Fitting a minibinder to ribosome silencing factor

A protein surface that mixes greasy and charged side chains poses a double problem. A binder gains by covering nonpolar atoms, but it pays for every polar group that it strips of water and leaves without a partner. The surface here belongs to ribosome silencing factor from Succinivibrio, possibly a single domain of it, and the binder is a helical minibinder of 67 residues. All structures and outcomes below are model predictions, and none comes from an experiment.

Target sequence: MQTENHNTENLLERCLSILSDSKAHDIVNIDVSKASSLCDNAVICTGTSNRHVSAIAKRLEDKLYEYGYKHITLSGEQTGEWVIADLGEVMVHIMQDEVRRRYELDDLFNCMALGEA

Starting binder: QREEDELFLIDAEKELKKAKTLKELFEIAKKGIDYIGKQPNFAELMKEFAEIFNKVKADILEREANQ

Folding the sequences together gives this model.
Amino acid sequence: MQTENHNTENLLERCLSILSDSKAHDIVNIDVSKASSLCDNAVICTGTSNRHVSAIAKRLEDKLYEYGYKHITLSGEQTGEWVIADLGEVMVHIMQDEVRRRYELDDLFNCMALGEA
Amino acid sequence: QREEDELFLIDAEKELKKAKTLKELFEIAKKGIDYIGKQPNFAELMKEFAEIFNKVKADILEREANQ
């Protein structure tokens, strides 16, 4: 039985669930806690359009506020090409497929997590 | 803040281009990403940084493939 002191796991689990419910594609969770001082997990997912990317980001913000997470910062929501949600321990990248392939962010964070090339 | 971000990107490109191996590139990149994550415009900075990073990465990979 999990204790109340596992808030990081709850945030990550809730984040992944909200993204799935929002129909985000190709959801990837990368543990970067050993490589980054900013967050423990980088989560990357894909929206099918700029409108869908923005909607995913909004739903994520709204649902997490309902859970009591008040310190959520969104960036890039205006264009919907690439939205970054800073949740504290978790940083979420919501991208259109073309943008995700162009910037190769999955590869960057995977290499950071391994600590080696 | 904007002026600091522009100076960061100029310096980051310079530092990333010093890397000769992928391992070196990732070590330099870790520092850049830590800086970016503390900035109020981190999405825009991340896009600029990722573009530079991937260009340098491609150069390193091309060089290794020709060996």
């Amino acid at each position: 039985m999990q204790t109340e002191n596992h808030n990081t796991e709850n945030l990550l689990e809730r984040c992944l669930s909200i993204l799935s419910d929002s129909k985000a594609h190709d959801i990837v969770n990368i543990d970067v806690s050993k490589a980054s001082s900013l967050c423990d997990n980088a989560v990357i997912c894909t929206g099918t359009s700029n409108r869908h990317v923005s909607a995913i980001a909004k739903r994520l913000e709204d649902k997490l506020y309902e859970y009591g997470y008040k310190h959520i910062t969104l960036s890039g929501e205006q264009t919907g090409e690439w939205v970054i949600a800073d949740l504290g321990e978790v940083m979420v990248h919501i991208m259109q497929d073309e943008v995700r392939r162009r910037y190769e962010l999955d590869d960057l964070f995977n290499c950071m997590a391994l600590g080696e090339a | 803040q904007r002026e600091e971000d522009e100076l960061f990107l100029i310096d980051a490109e310079k530092e990333l281009k010093k890397a000769k191996t992928l391992k070196e590139l990732f070590e330099i990149a870790k520092k850049g990403i830590d800086y970016i994550g503390k900035q109020p415009n981190f999405a825009e900075l991340m896009k600029e940084f990722a573009e530079i990073f991937n260009k340098v990465k491609a150069d390193i990979l091309e060089r290794e493939a020709n060996q």

Each variant is built on, and compared with, the parent sequence, meaning the best design up to that point. Substitutions are always in the binder. The starting design cannot be placed on the target with confidence, so its residues have no contacts that can be assigned.

The first variant combines I33F, which enlarges a nonpolar side chain in the binder's second helix, with K47S, which removes a positive charge from the third. It seems from the prediction that this variant binds less strongly than the parent sequence. It has no dependable placement either, and the loss cannot be divided between the substitutions. Both are dropped.

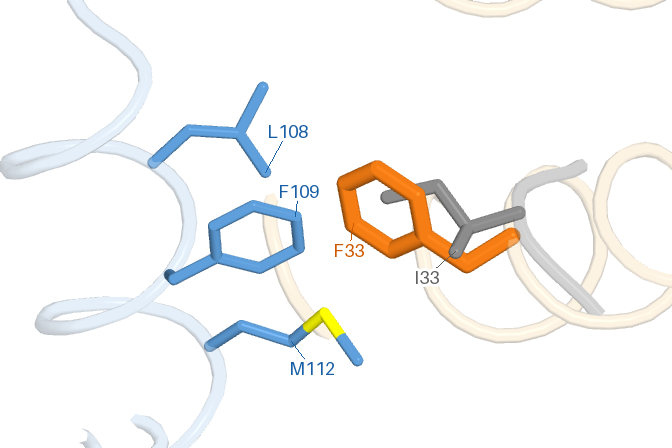
I33F beside target L108, F109 and M112, with the old side chain in gray, the new one in orange and the target's residues in blue. Only one of the repeated predictions is pictured each time, with dashes for its possible hydrogen bonds; a bond that most other predictions lack is treated as absent in the text.

N41H puts an imidazole in the loop before the third helix, and F53M exchanges a ring in that helix for a flexible thioether. The pair is expected to leave the strength of the complex about unchanged. In this model H41 finds no lasting partner and M53 only grazes target L108. Such marginal contact may be why nothing is gained, and neither is kept.

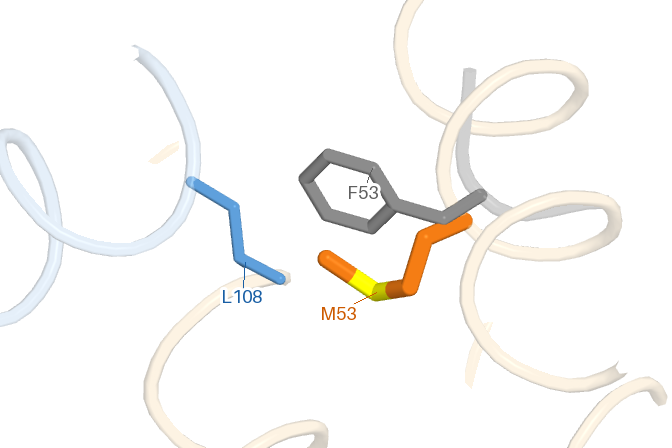
F53M with target L108.

M46L replaces a methionine in the third helix with a branched side chain of similar size. Set against the parent sequence, the variant is predicted to be a roughly equivalent binder. L46 rests against target W82. An indole is a reasonable partner for either nonpolar residue, which could explain the indifference. M46 stays.

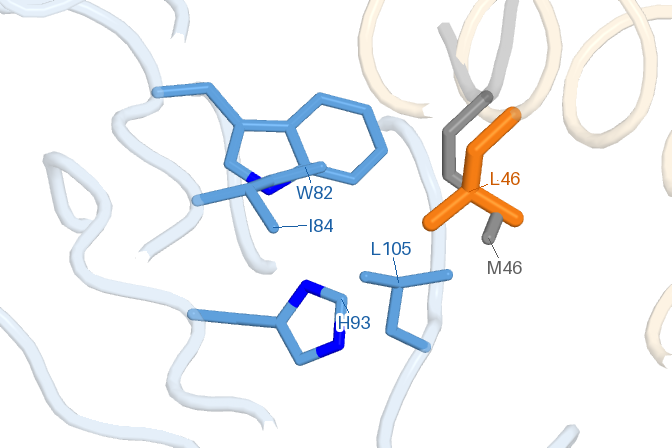
M46L among target W82, I84, H93 and L105.

N41S shortens the loop asparagine while keeping it polar. Introduce it and the model returns no real shift in binding. The binder's position remains uncertain, and the substitution is set aside. Neither histidine nor serine gives a sign that this loop position matters.

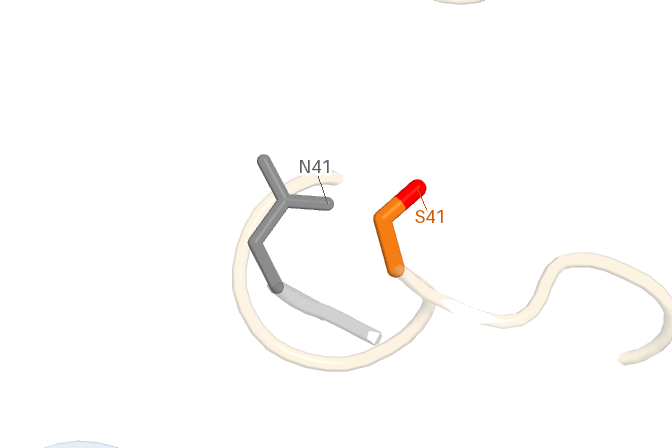
N41S, with no target residue near enough to be drawn.

D34F turns a small carboxylate on the second helix into an aromatic ring. The substitution weakens predicted binding. With no trustworthy arrangement before or after, contacts cannot supply a reason, but added nonpolar area is evidently not enough in itself. D34 is retained.

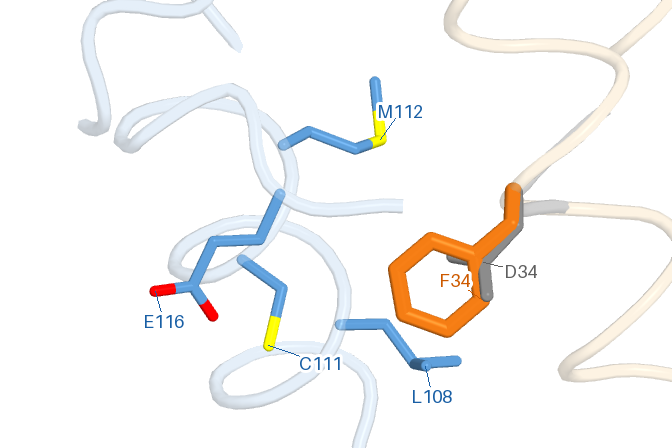
D34F near target L108, C111, M112 and E116, with the old binder overlaid on the variant's placement.

L22E makes the opposite kind of exchange, from nonpolar to charged, early in the second helix. The computed verdict is reduced binding. This variant also lacks a settled position on the target. A glutamate might disturb the packing between the binder's own helices, though that is conjecture, and the leucine stays.

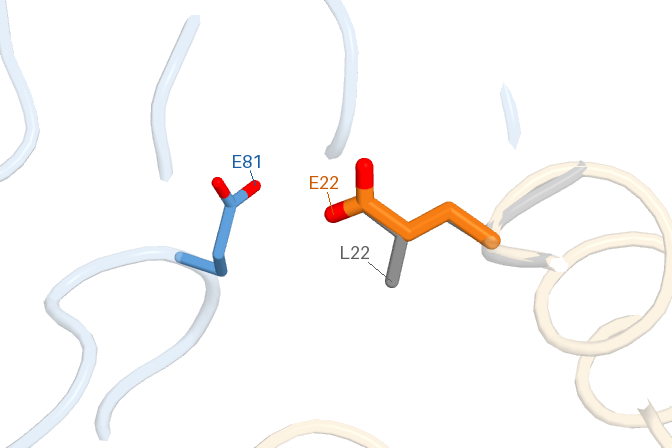
L22E near target E81, with the old binder superposed on the variant.

K30M and K57Y together replace lysines in the second and third helices with uncharged side chains. The variant appears, in the model, to bind less strongly than the parent sequence. No reliable interface emerges, and either substitution or both could be responsible. The lysines remain.

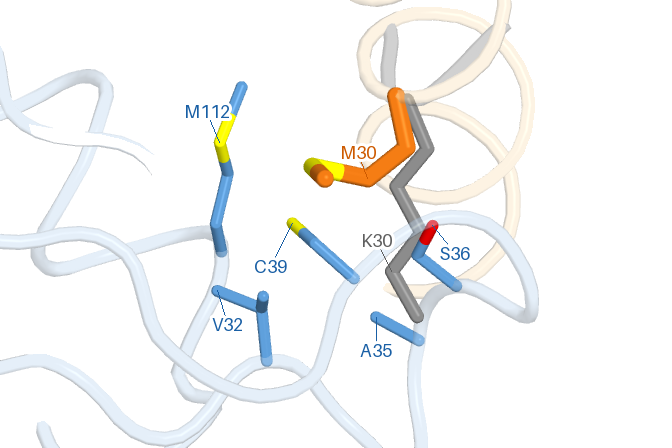
K30M with target V32, A35, S36, C39 and M112, the old binder laid onto the variant's placement.

E27Y exchanges an acid on the second helix for a phenol. It is expected to leave the complex about as stable as before. The docking is still unresolved, so there is no contact to interpret, and the tyrosine is not adopted.

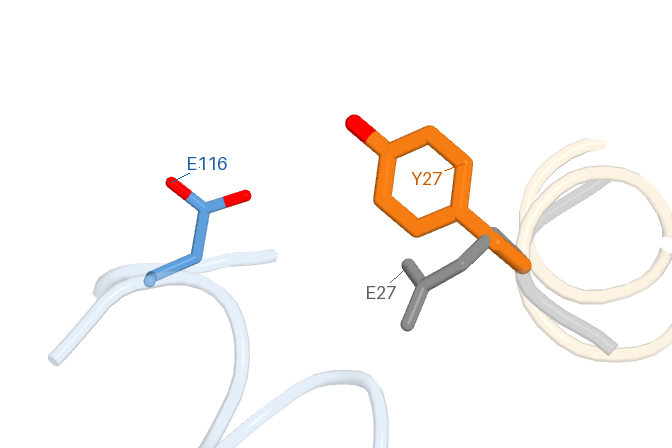
E27Y near target E116, with the old binder overlaid on the variant.

F26L trims the neighboring phenylalanine to an aliphatic side chain. Compared with the parent sequence, this is a binder of about equal predicted strength. Since neither can be positioned with confidence, the result says little about what position 26 would prefer in a formed interface. The starting design is still the parent sequence.

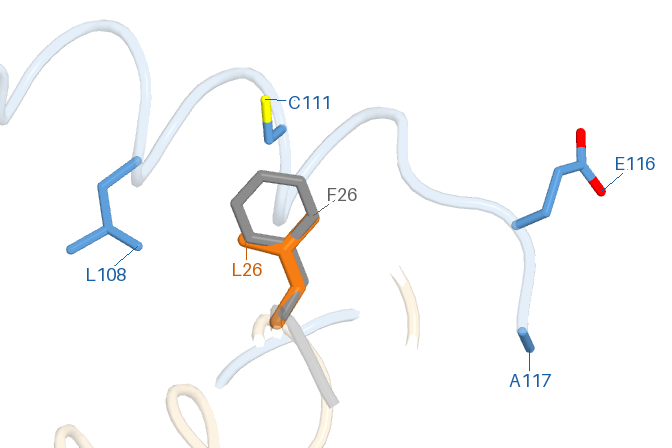
F26L with target L108, C111, E116 and A117.

A43V adds two methyl groups near the beginning of the third helix. What follows is a predicted improvement in binding. V43 lies against S75, W82 and I84, all on strands of the target. A compact branched side chain probably reaches across this largely nonpolar patch where alanine falls short, and may help to fix the helix in one place. A43V is carried forward, and the new parent sequence has contacts that can be read.

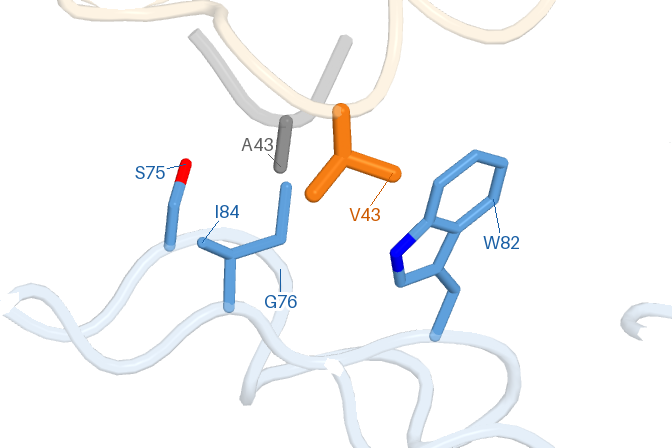
A43V with target S75, G76, W82 and I84.

A50L and E51D alter adjacent positions in the third helix. In the parent sequence A50 touches target Y103, while E51 lies against the same tyrosine and forms a salt bridge with target R102. Together the substitutions greatly strengthen predicted binding. L50 contacts both W82 and Y103 of the target, and D51 keeps the bridge to R102 but no longer leans on the tyrosine. Elsewhere, binder F26 gains contact with target L108, and binder D34 loses a hydrogen bond to target S36.

A plausible reading is that leucine fills space between the aromatic rings, while the shorter acid preserves the charge pair with less crowding. Neither substitution is tested alone, so the gain belongs to the pair. Both enter the parent sequence.

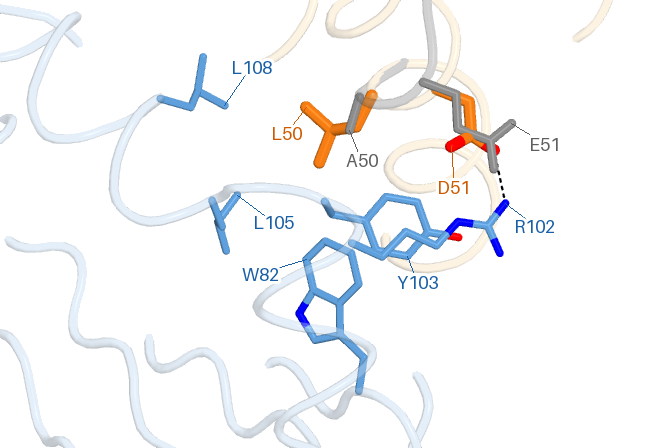
A50L and E51D with target W82, R102, Y103, L105 and L108.

F26M revisits the second helix, where the phenylalanine now sits against L108 and C111 on a target helix. The model's verdict is essentially unchanged binding. M26 keeps those partners and extends to target M112. The extra reach may be offset by the cost of ordering a flexible chain, a reminder that touching more residues need not be an advantage. Methionine is not kept.

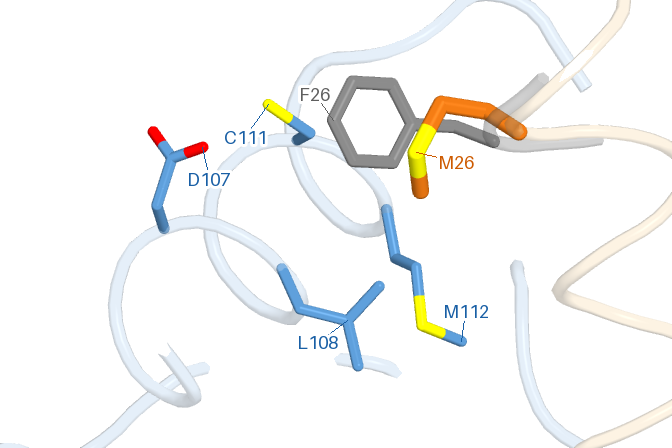
F26M with target D107, L108, C111 and M112.

F26V puts a much shorter side chain in place of the same ring, again starting from contacts with target L108 and C111. It seems that this variant binds more strongly than the parent sequence, as modelled. V26 meets target C111 and M112 and gives up L108, and binder K57 loses a salt bridge with target D107.

Reaching M112 cannot be the whole explanation, because methionine does that too. Perhaps a short, rigid side chain lets the helices of binder and target settle together better than the longer phenylalanine, leucine or methionine, although leucine is only seen in the poorly placed starting design. F26V is carried forward.

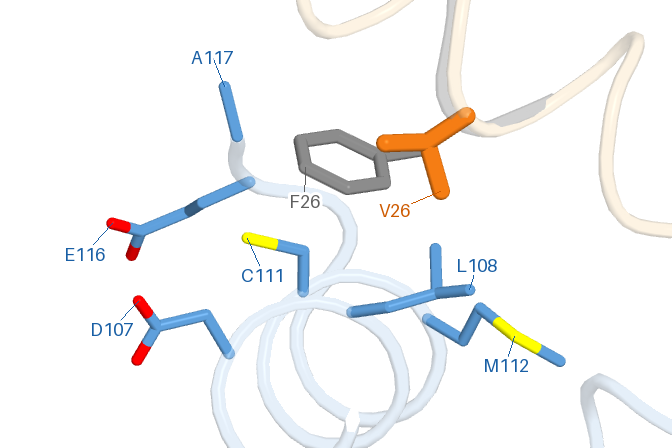
F26V with target D107, L108, C111, M112, E116 and A117.

K31D reverses a charge on the second helix, at a lysine that makes no persistent contact with the target. The expectation is a complex of about unchanged strength. D31 is likewise unengaged, as would suit a position facing solvent. The salt bridge between binder K57 and target D107 reappears without any evident benefit, suggesting that this pairing is dispensable. K31 stays.

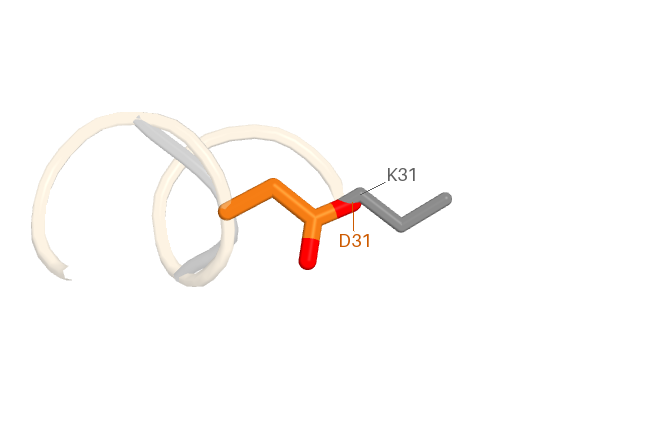
K31D, with no target residue close enough to appear.

I33V removes one methyl group from an isoleucine that lies against target L108. Next to the parent sequence, the variant is computed to be a roughly equivalent binder. V33 touches target M112 instead, and small changes spread across the interface. Binder D34 regains its hydrogen bond to target S36, binder F42 meets target H93, and binder L50 reaches target L108. Meanwhile binder V43 loses target S75, and binder K57 loses its salt bridge with target E104. The gains and losses may simply cancel, and I33 is retained.

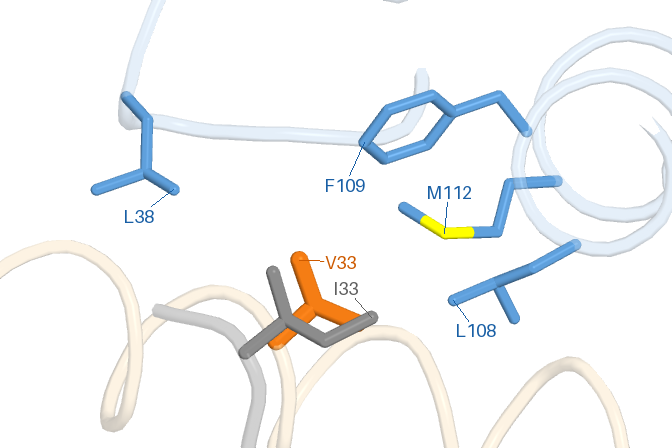
I33V with target L38, L108, F109 and M112.

K57V replaces that third-helix lysine, paired in the parent sequence with E104 on a target loop, with a short nonpolar residue. The predicted result is a steep decline in binding. The model can no longer place the binder with any assurance. Valine cannot complement the acidic side chains nearby, and its branching is also unfavorable within a helix, so either could contribute. The substitution is discarded.

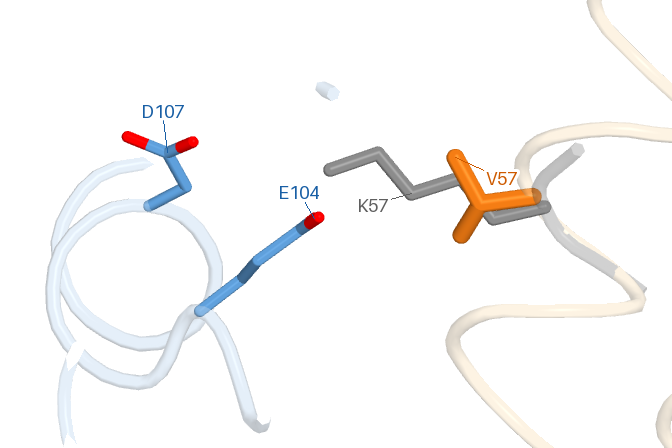
K57V near target E104 and D107, with the variant laid onto the parent sequence's placement.

K57S offers a small polar side chain in place of the same lysine and its salt bridge to target E104. This sharply weakens computed binding, and again no well-defined complex remains. Polarity alone does not suffice. Valine and serine both lack lysine's length and positive charge, as a partner for target E104 and D107 would seem to require, and the earlier loss with K30M and K57Y is at least compatible with that. Since I33V loses the E104 bridge at no apparent cost, charge near this acidic patch may matter more than one particular pairing. K57 stays.

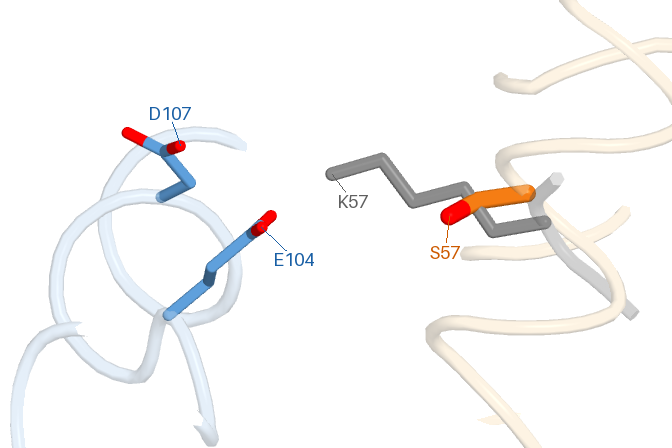
K57S near target E104 and D107.

The best design overall carries F26V, A43V, A50L and E51D. It is predicted to bind far better than the start, and its interface is modelled with confidence.

Final binder: QREEDELFLIDAEKELKKAKTLKELVEIAKKGIDYIGKQPNFVELMKEFLDIFNKVKADILEREANQ

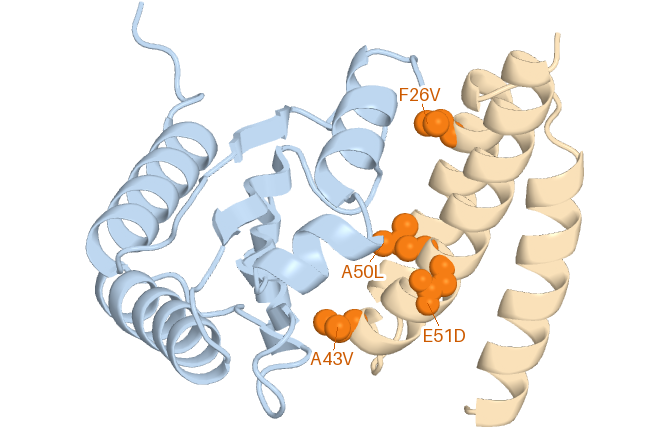
The whole final complex, with the target in pale blue, the binder in pale orange and the side chains that differ from the start as orange spheres.

For this target, the predictions favor well-fitted nonpolar side chains bordered by complementary charges. On the binder's third helix, that means a compact valine at 43 against target S75, W82 and I84, and leucine at 50 against W82 and Y103, the latter supported only together with aspartate at 51 facing R102. Binder F42 covers target I84 and M91, M46 adds to the packing on W82, and F53 meets L108. On the second helix, the preference is for a short branched residue at 26 against target C111 and M112, with isoleucine or valine at 33.

Around this core, the lysine at 57 near target E104 has the clearest support. The final model also pairs binder K47 with target E81, shows hydrogen bonds from binder D34 to target S37 and from binder N54 to the backbone of target Y103, and lays binder K30 against target A35 and M112 and binder K38 against target L38, though their individual worth at this interface is untested. Binder positions 27, 31 and 41 offer nothing in the substitutions tried. The predictions argue most strongly against a short uncharged residue at 57 and, on the less certain evidence of the starting design, against phenylalanine at 34, glutamate at 22, and the pairs I33F with K47S and K30M with K57Y.